The target is a helix-turn-helix transcriptional regulator from Pseudomonas, possibly just one domain of it. The site is a largely helical surface, rich in arginine, serine and glutamine.

Target sequence: MEYAQALGSAFRSLRLQLNLTQQDFLPTTSISTISRIERGEMNPTLPVIEKLAKVMGVDPLVILVLAAARRDGSEEGKAVIARIEGHLRMLGRFE

Starting binder, an 87-residue minibinder: NVEELKRELEEFGKKLEDLEKRDVTEKEVQEMLIEIQRIGDELFLLAEHDKSARVRRRAEELGKKASEYNDRSLAVADRYAKWIASQ

The two are predicted to dock like this:
Amino acid sequence: MEYAQALGSAFRSLRLQLNLTQQDFLPTTSISTISRIERGEMNPTLPVIEKLAKVMGVDPLVILVLAAARRDGSEEGKAVIARIEGHLRMLGRFE
Amino acid sequence: NVEELKRELEEFGKKLEDLEKRDVTEKEVQEMLIEIQRIGDELFLLAEHDKSARVRRRAEELGKKASEYNDRSLAVADRYAKWIASQ
Repeated sequence: MEYAQALGSAFRSLRLQLNLTQQDFLPTTSISTISRIERGEMNPTLPVIEKLAKVMGVDPLVILVLAAARRDGSEEGKAVIARIEGHLRMLGRFE
Repeated sequence: NVEELKRELEEFGKKLEDLEKRDVTEKEVQEMLIEIQRIGDELFLLAEHDKSARVRRRAEELGKKASEYNDRSLAVADRYAKWIASQ
């Protein structure tokens, strides 16, 4: 699965879980832009991801973790978080 | 139910063809976009989560048609916005 498709699917799934519509992201992000992101037709920039996360009331890393999970074939973040922790421990940055 | 969503999508397609051919109101544009998004979102959830592989595959196929209708609906909305800007 391509990264943009994984990100779009993760974002769409999360939006629906939170009972949000595409219109709830107005005026900061247009309906056209939300639709393209959700279909994997564009890669949003990190500032755009931060804006989306703010509307959703979640940390922007939640969106990225769930996107990474979908690339692994899962909707769950546990394996991604474990992998990130493992890398941070290898780097001596997890205490 | 995937069969109900198929009927709704077909009915939406007929409404979309009419809206593409005439001047539209702001309310019609708003309602059109909300309706196709709902149908598309319900198809997405079925394609992701239904127990039946046949239903998931069917919902995925219908979801592609819903995406086409969504793009066409956005074009109608853009035409309305351009008309308003020209007044």

The binder's helix 2 faces target Arg12, Ser13, Arg15, Leu16, Gln22 and Arg70, while its helix 3 faces target Ser32 and Arg39. All substitutions are in the binder, and the starting design is the first running best. Every structure and outcome here is a computed prediction, untested by experiment.

## Variant 1: positions 37 and 49

Q: What do Q37D and H49S, both in helix 2, do to binding?

A: They are predicted to weaken it. Asp37 rests against target Gln22 as Gln37 did, while Ser49 loses the histidine's faint contact with target Glu75. New packing against target Gln23, Arg36 and Arg39 apparently does not compensate, and the contacts leave the cause unclear.

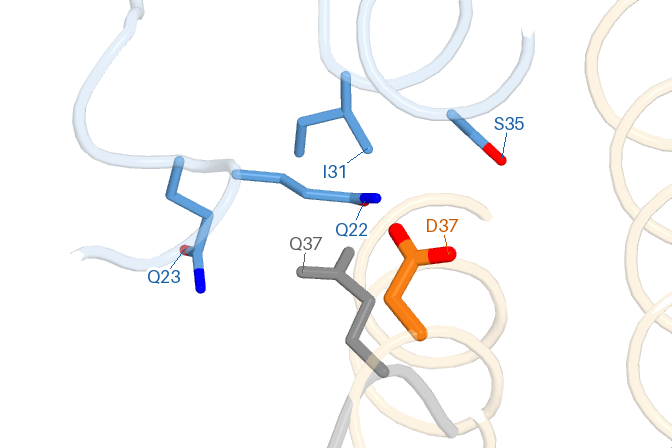
Q37D beside target Gln22, Gln23, Ile31 and Ser35, with the old side chain gray, the new one orange and the target's residues blue. Here and below, any dashes link polar atoms that lie close in one sampled model; only those that persist from model to model count as bonds in the text.

## Variant 2: positions 40 and 49

Q: How does the binder fare with G40A and H49R in helix 2?

A: By the model, it is much less likely to bind. Gly40 only grazed target Arg12, and His49 target Glu75, yet the variant cannot be placed reliably. The added methyl may crowd Arg12, or the new arginine may suit this arginine-rich surface poorly.

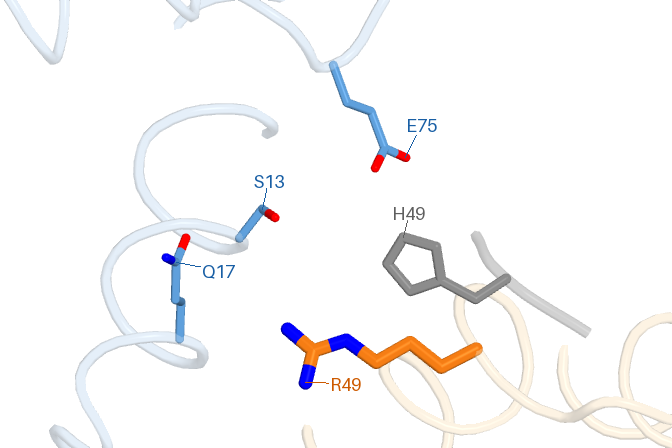
H49R near target Ser13, Gln17 and Glu75.

## Variant 3: positions 45 and 71

Q: What follows from L45Q in helix 2 and D71I in helix 3?

A: Binding is predicted to weaken sharply, and no dependable complex emerges. Leu45 made a hydrophobic contact with target Leu16, and Asp71 a salt bridge with target Arg39. Glutamine is polar and isoleucine uncharged, so either could be a mismatch.

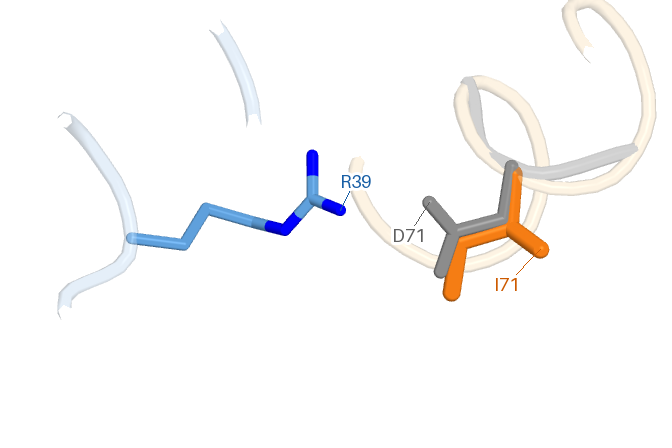
D71I overlaid on the earlier design's pose, beside target Arg39.

## Variant 4: positions 45 and 48

Q: What is the effect of L45I with E48A in helix 2?

A: The pair is predicted to weaken binding, and the binder's placement becomes uncertain. Alanine cannot reproduce Glu48's salt bridge to target Arg70. Isoleucine stays hydrophobic, but branches nearer the backbone and may fit target Leu16 less well than leucine.

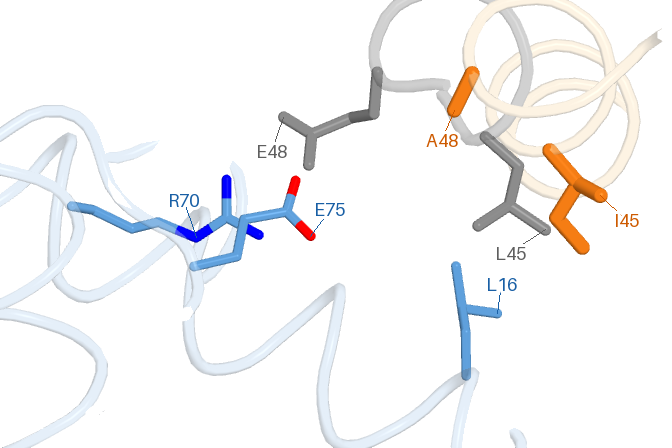
E48A and L45I with target Leu16, Arg70 and Glu75.

## Variant 5: positions 37 and 71

Q: How do Q37L in helix 2 and D71E in helix 3 compare with the running best?

A: This variant is far less likely to bind, by the model, which finds no convincing arrangement. Leucine removes the polar amide that lay against target Gln22. Glutamate keeps the charge that paired with target Arg39, but its extra length could misplace it.

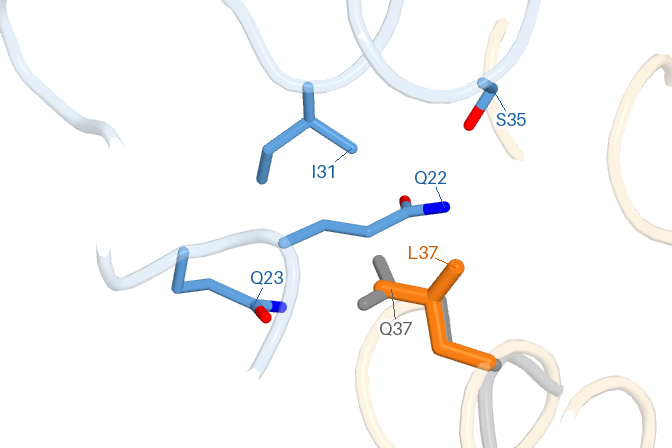
Q37L superimposed on the earlier design's pose, near target Gln22, Gln23, Ile31 and Ser35.

## Variant 6: positions 48 and 74

Q: What happens with E48D in helix 2 and L74M in helix 3?

A: Weaker binding is predicted. Asp48 keeps the salt bridge to target Arg70 and the unfavorable proximity to target Glu75, and Met74 meets target Ser32 as leucine did. Binder Gln37 even gains a hydrogen bond to the backbone of target Gln22, so the contacts do not explain the decline.

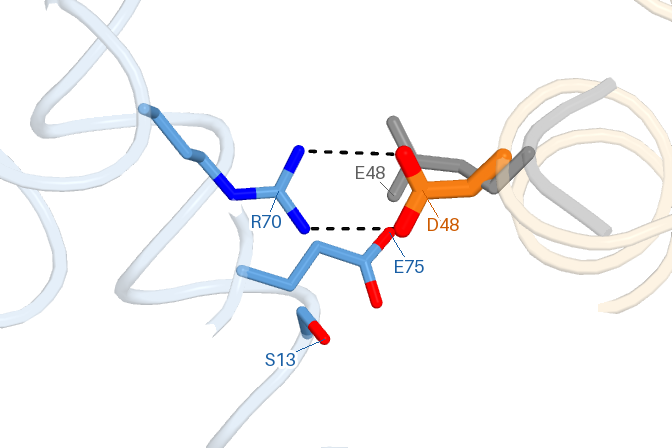
E48D among target Ser13, Arg70 and Glu75.

## Variant 7: positions 34 and 67

Q: What comes of I34S in helix 2 with S67A in helix 3?

A: Together they are predicted to strengthen binding, and this becomes the running best. Before and after, position 34 only brushes target Gln23 and position 67 target Arg39. The difference appears at binder Gln37, which gains hydrogen bonds to target Arg15 and the backbone of target Gln22. A smaller residue at 34 may let it settle, or alanine may steady helix 3.

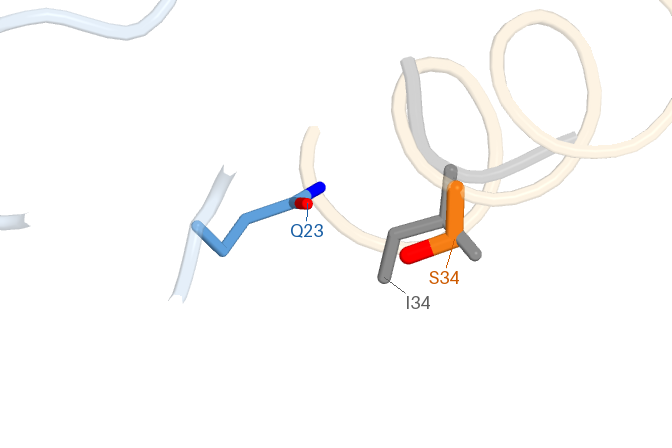
I34S next to target Gln23.

## Variant 8: positions 37 and 41

Q: How does the model respond to Q37E and D41V in helix 2?

A: It predicts much weaker binding and cannot settle on a complex. Gln37 hydrogen-bonded to target Arg15, Gln23 and the Gln22 backbone, and glutamate lacks its ability to donate such bonds. Valine cannot form Asp41's salt bridges to target Arg12 and Arg15. Either loss could matter.

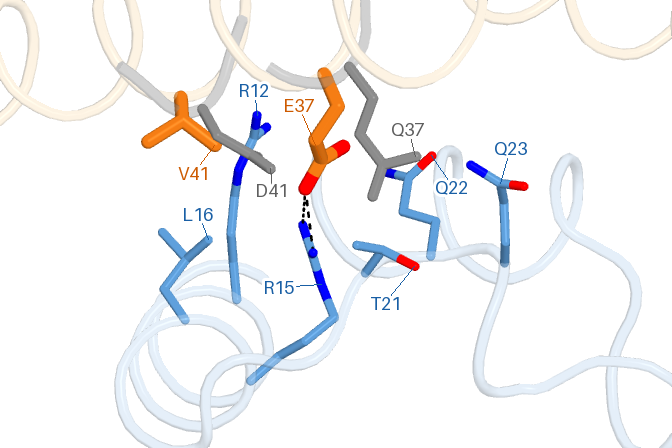
Q37E and D41V with target Arg12, Arg15, Leu16, Thr21, Gln22 and Gln23.

## Variant 9: position 70

Q: What does N70Q in helix 3 do on its own?

A: It makes the binder more likely to bind, by the model, and joins I34S and S67A in the running best. Asn70 hydrogen-bonded to target Ser35, and Gln70 keeps that bond while also reaching target Gln22. The extra methylene probably lets the same amide group span both partners.

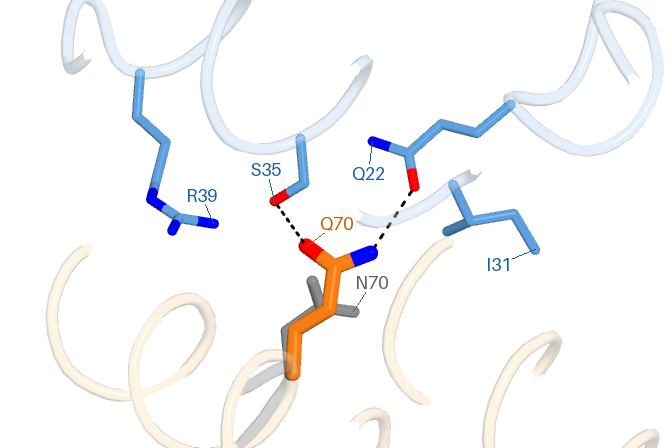
N70Q among target Gln22, Ile31, Ser35 and Arg39.

## Variant 10: positions 23 and 81

Q: What is the result of D23N in a loop and A81L in helix 3?

A: Predicted binding is essentially unchanged, so neither is kept. Neither position has lasting contact with the target before or after, which probably explains why changes in charge and size count for so little.

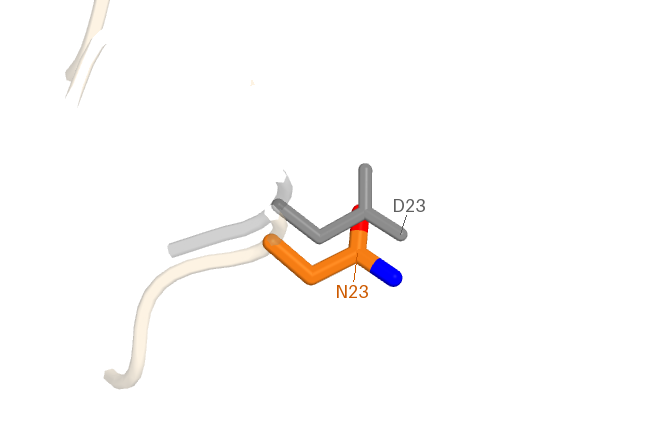
D23N, with no target residue close enough to be drawn.

## Variant 11: positions 44 and 67

Q: How does the design fare with F44R in helix 2 and A67D in helix 3?

A: The model makes it far less likely to bind. Phe44 lay across target Ser9, Arg12, Ser13 and Leu16, whereas Arg44 touches only Arg12, bringing positive charges together. Asp67 keeps alanine's packing against target Arg39 and adds a hydrogen bond from its own backbone. The lost ring is thus the likelier cause, though it is not tested alone.

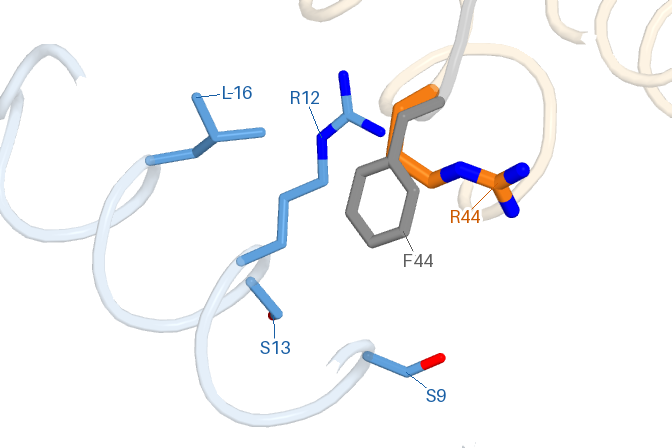
F44R facing target Ser9, Arg12, Ser13 and Leu16.

## Variant 12: positions 48 and 74

Q: What do E48A in helix 2 and L74N in helix 3 do together?

A: They are predicted to weaken binding. Ala48 gives up the salt bridge to target Arg70 and merely skims target Glu75. Leu74 nestled against target Ile31 and Ser32, while Asn74 keeps Ser32 and trades Ile31 for a hydrogen bond to target Ser35. That bond and the relief of repulsion from Glu75 seem insufficient compensation.

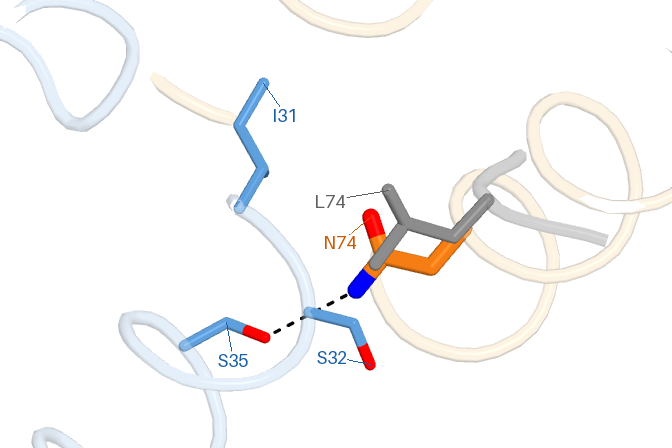
L74N beside target Ile31, Ser32 and Ser35.

## Variant 13: positions 33 and 74

Q: What about L33M in helix 2 with L74M in helix 3?

A: By the model, this binder is less likely to bind. Met33 stays as peripheral to target Gln23 and Ile31 as leucine was. Met74 retains target Ser32 but loses Ile31, and binder Phe44 slips away from target Ser9. Branched leucine may fill the space at 74 better than flexible methionine.

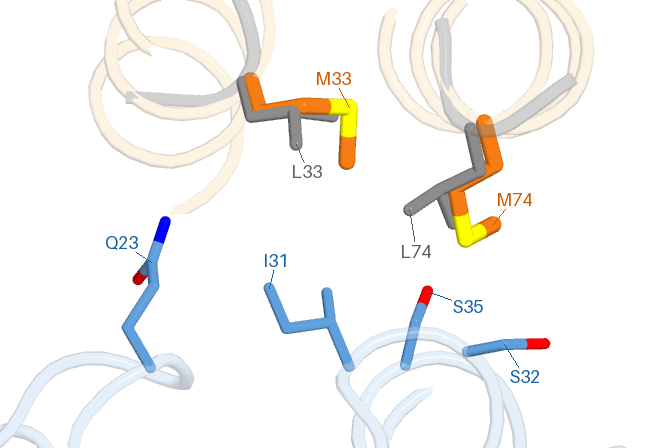
L74M and L33M near target Gln23, Ile31, Ser32 and Ser35.

## Variant 14: positions 41 and 71

Q: What is predicted for D41E in helix 2 and D71Y in helix 3?

A: Binding is predicted to weaken greatly, with no trustworthy placement. Asp41 bridged target Arg12 and Arg15 while touching Leu16, a geometry the longer glutamate may miss. Tyrosine replaces Asp71's charge beside target Arg39 with a bulky neutral ring, which could equally be responsible.

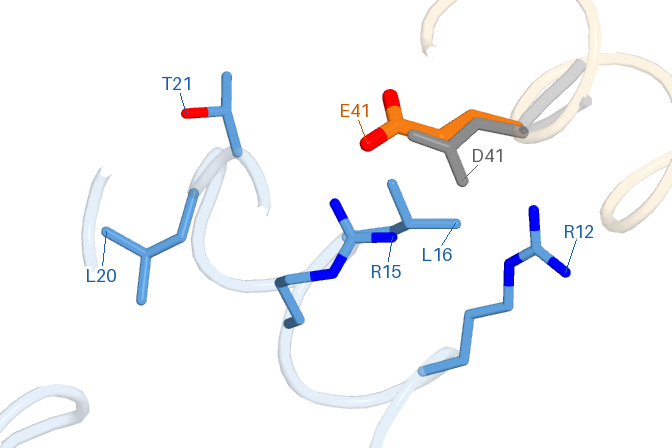
D41E laid over the earlier design's pose, with target Arg12, Arg15, Leu16, Leu20 and Thr21.

## Variant 15: positions 8 and 67

Q: How do E8Q in helix 1 and A67N in helix 3 affect binding?

A: They are predicted to strengthen it, and both enter the running best. Position 8 has no sustained target contact either way. Asn67 lies against target Arg39 as alanine did, and its backbone now hydrogen-bonds to that residue. This makes A67N the more plausible contributor, although E8Q also changes the binder's net charge.

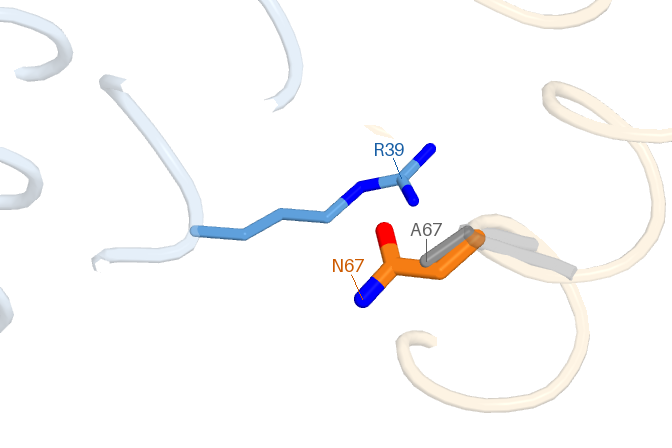
A67N beside target Arg39.

## Variant 16: position 67

Q: What does N67W in helix 3 do by itself?

A: It leaves the binder less likely to bind, by the model. Trp67 keeps both the packing and the backbone hydrogen bond with target Arg39, so the contacts offer no explanation. Perhaps the large ring suits this polar spot less well than a compact amide.

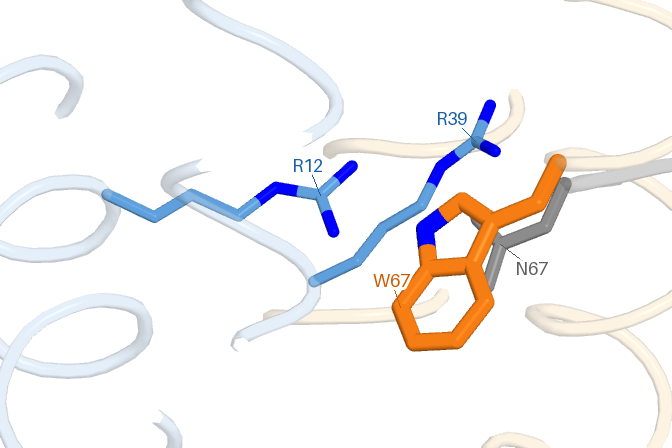
N67W near target Arg12 and Arg39.

## Variant 17: positions 37 and 41

Q: What follows from Q37T and D41I in helix 2?

A: A large loss of binding is predicted, and the complex is no longer well defined. Threonine is probably too short for Gln37's hydrogen bonds to target Arg15, Gln22 and Gln23. Isoleucine, like valine earlier, offers target Arg12 and Arg15 no charge. Both new residues also tend to favor helices weakly or pack stiffly within them.

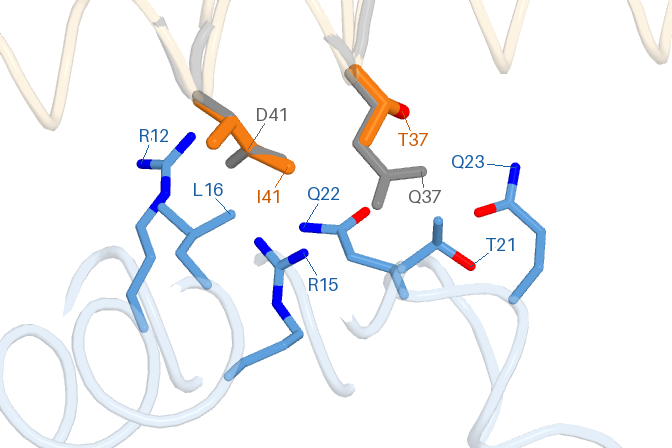
Q37T and D41I overlaid on the earlier design's pose, with target Arg12, Arg15, Leu16, Thr21, Gln22 and Gln23.

## Variant 18: positions 44 and 74

Q: How does the binder do with F44M in helix 2 and L74V in helix 3?

A: It is much less likely to bind, by the model. Met44 keeps target Arg12 but loses Ser9, Ser13 and Leu16, and the shorter Val74 hardly reaches target Ile31 and Ser32. Binder His49 gains packing against target Glu75, but Asn67's backbone bond to target Arg39 and Gln70's bond to target Ser35 disappear. Hydrophobicity without the matching shape seems insufficient.

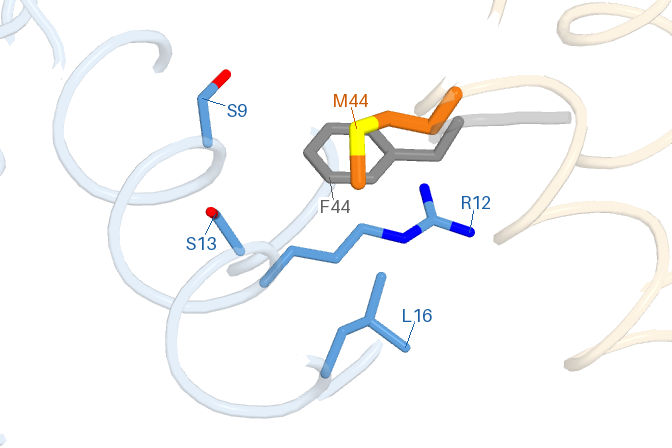
F44M facing target Ser9, Arg12, Ser13 and Leu16.

## The resulting design

Variant 15 is the best overall, carrying E8Q, I34S, S67N (by way of alanine) and N70Q. By the model, it is far more likely to bind than the start, and its interface is predicted with confidence.

Final sequence: NVEELKRQLEEFGKKLEDLEKRDVTEKEVQEMLSEIQRIGDELFLLAEHDKSARVRRRAEELGKKANEYQDRSLAVADRYAKWIASQ

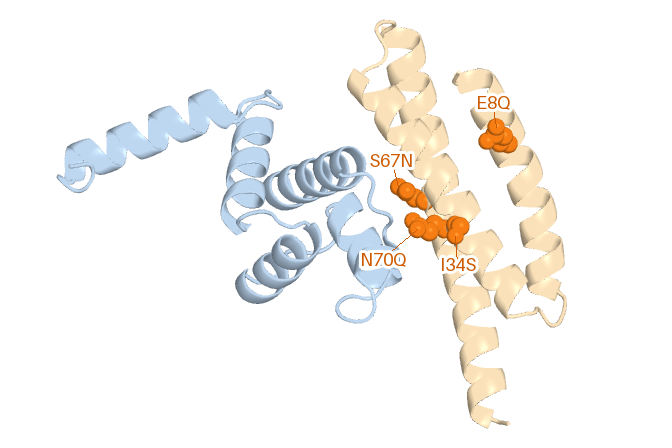
The final complex, with the target pale blue, the binder pale orange and side chains that differ from the start as orange spheres.

## What this target wants

On binder helix 2, the predictions favor a short acid at 41 for target Arg12 and Arg15, and a broad aromatic ring at 44 across target Ser9, Arg12, Ser13 and Leu16. They favor a long amide at 37 for target Arg15, Gln22 and Gln23, leucine at 45 against target Leu16, and glutamate at 48 for target Arg70. Binder Gly40 and His49 add hydrogen bonds to target Arg12 and Glu75, respectively.

On helix 3, they favor asparagine at 67 and aspartate at 71 around target Arg39, glutamine at 70 to reach target Gln22, Ser35 and Arg39, and leucine at 74 against target Ile31 and Ser32.

The predictions argue against removing the acids that pair with target arginines, putting positive charge at 44, or placing tryptophan at 67. Even conservative changes at 41, 45, 48, 71 and 74 appear only in variants predicted to bind more weakly. Since most substitutions come in pairs, the firmest individual preferences are glutamine over asparagine at 70 and asparagine over tryptophan at 67.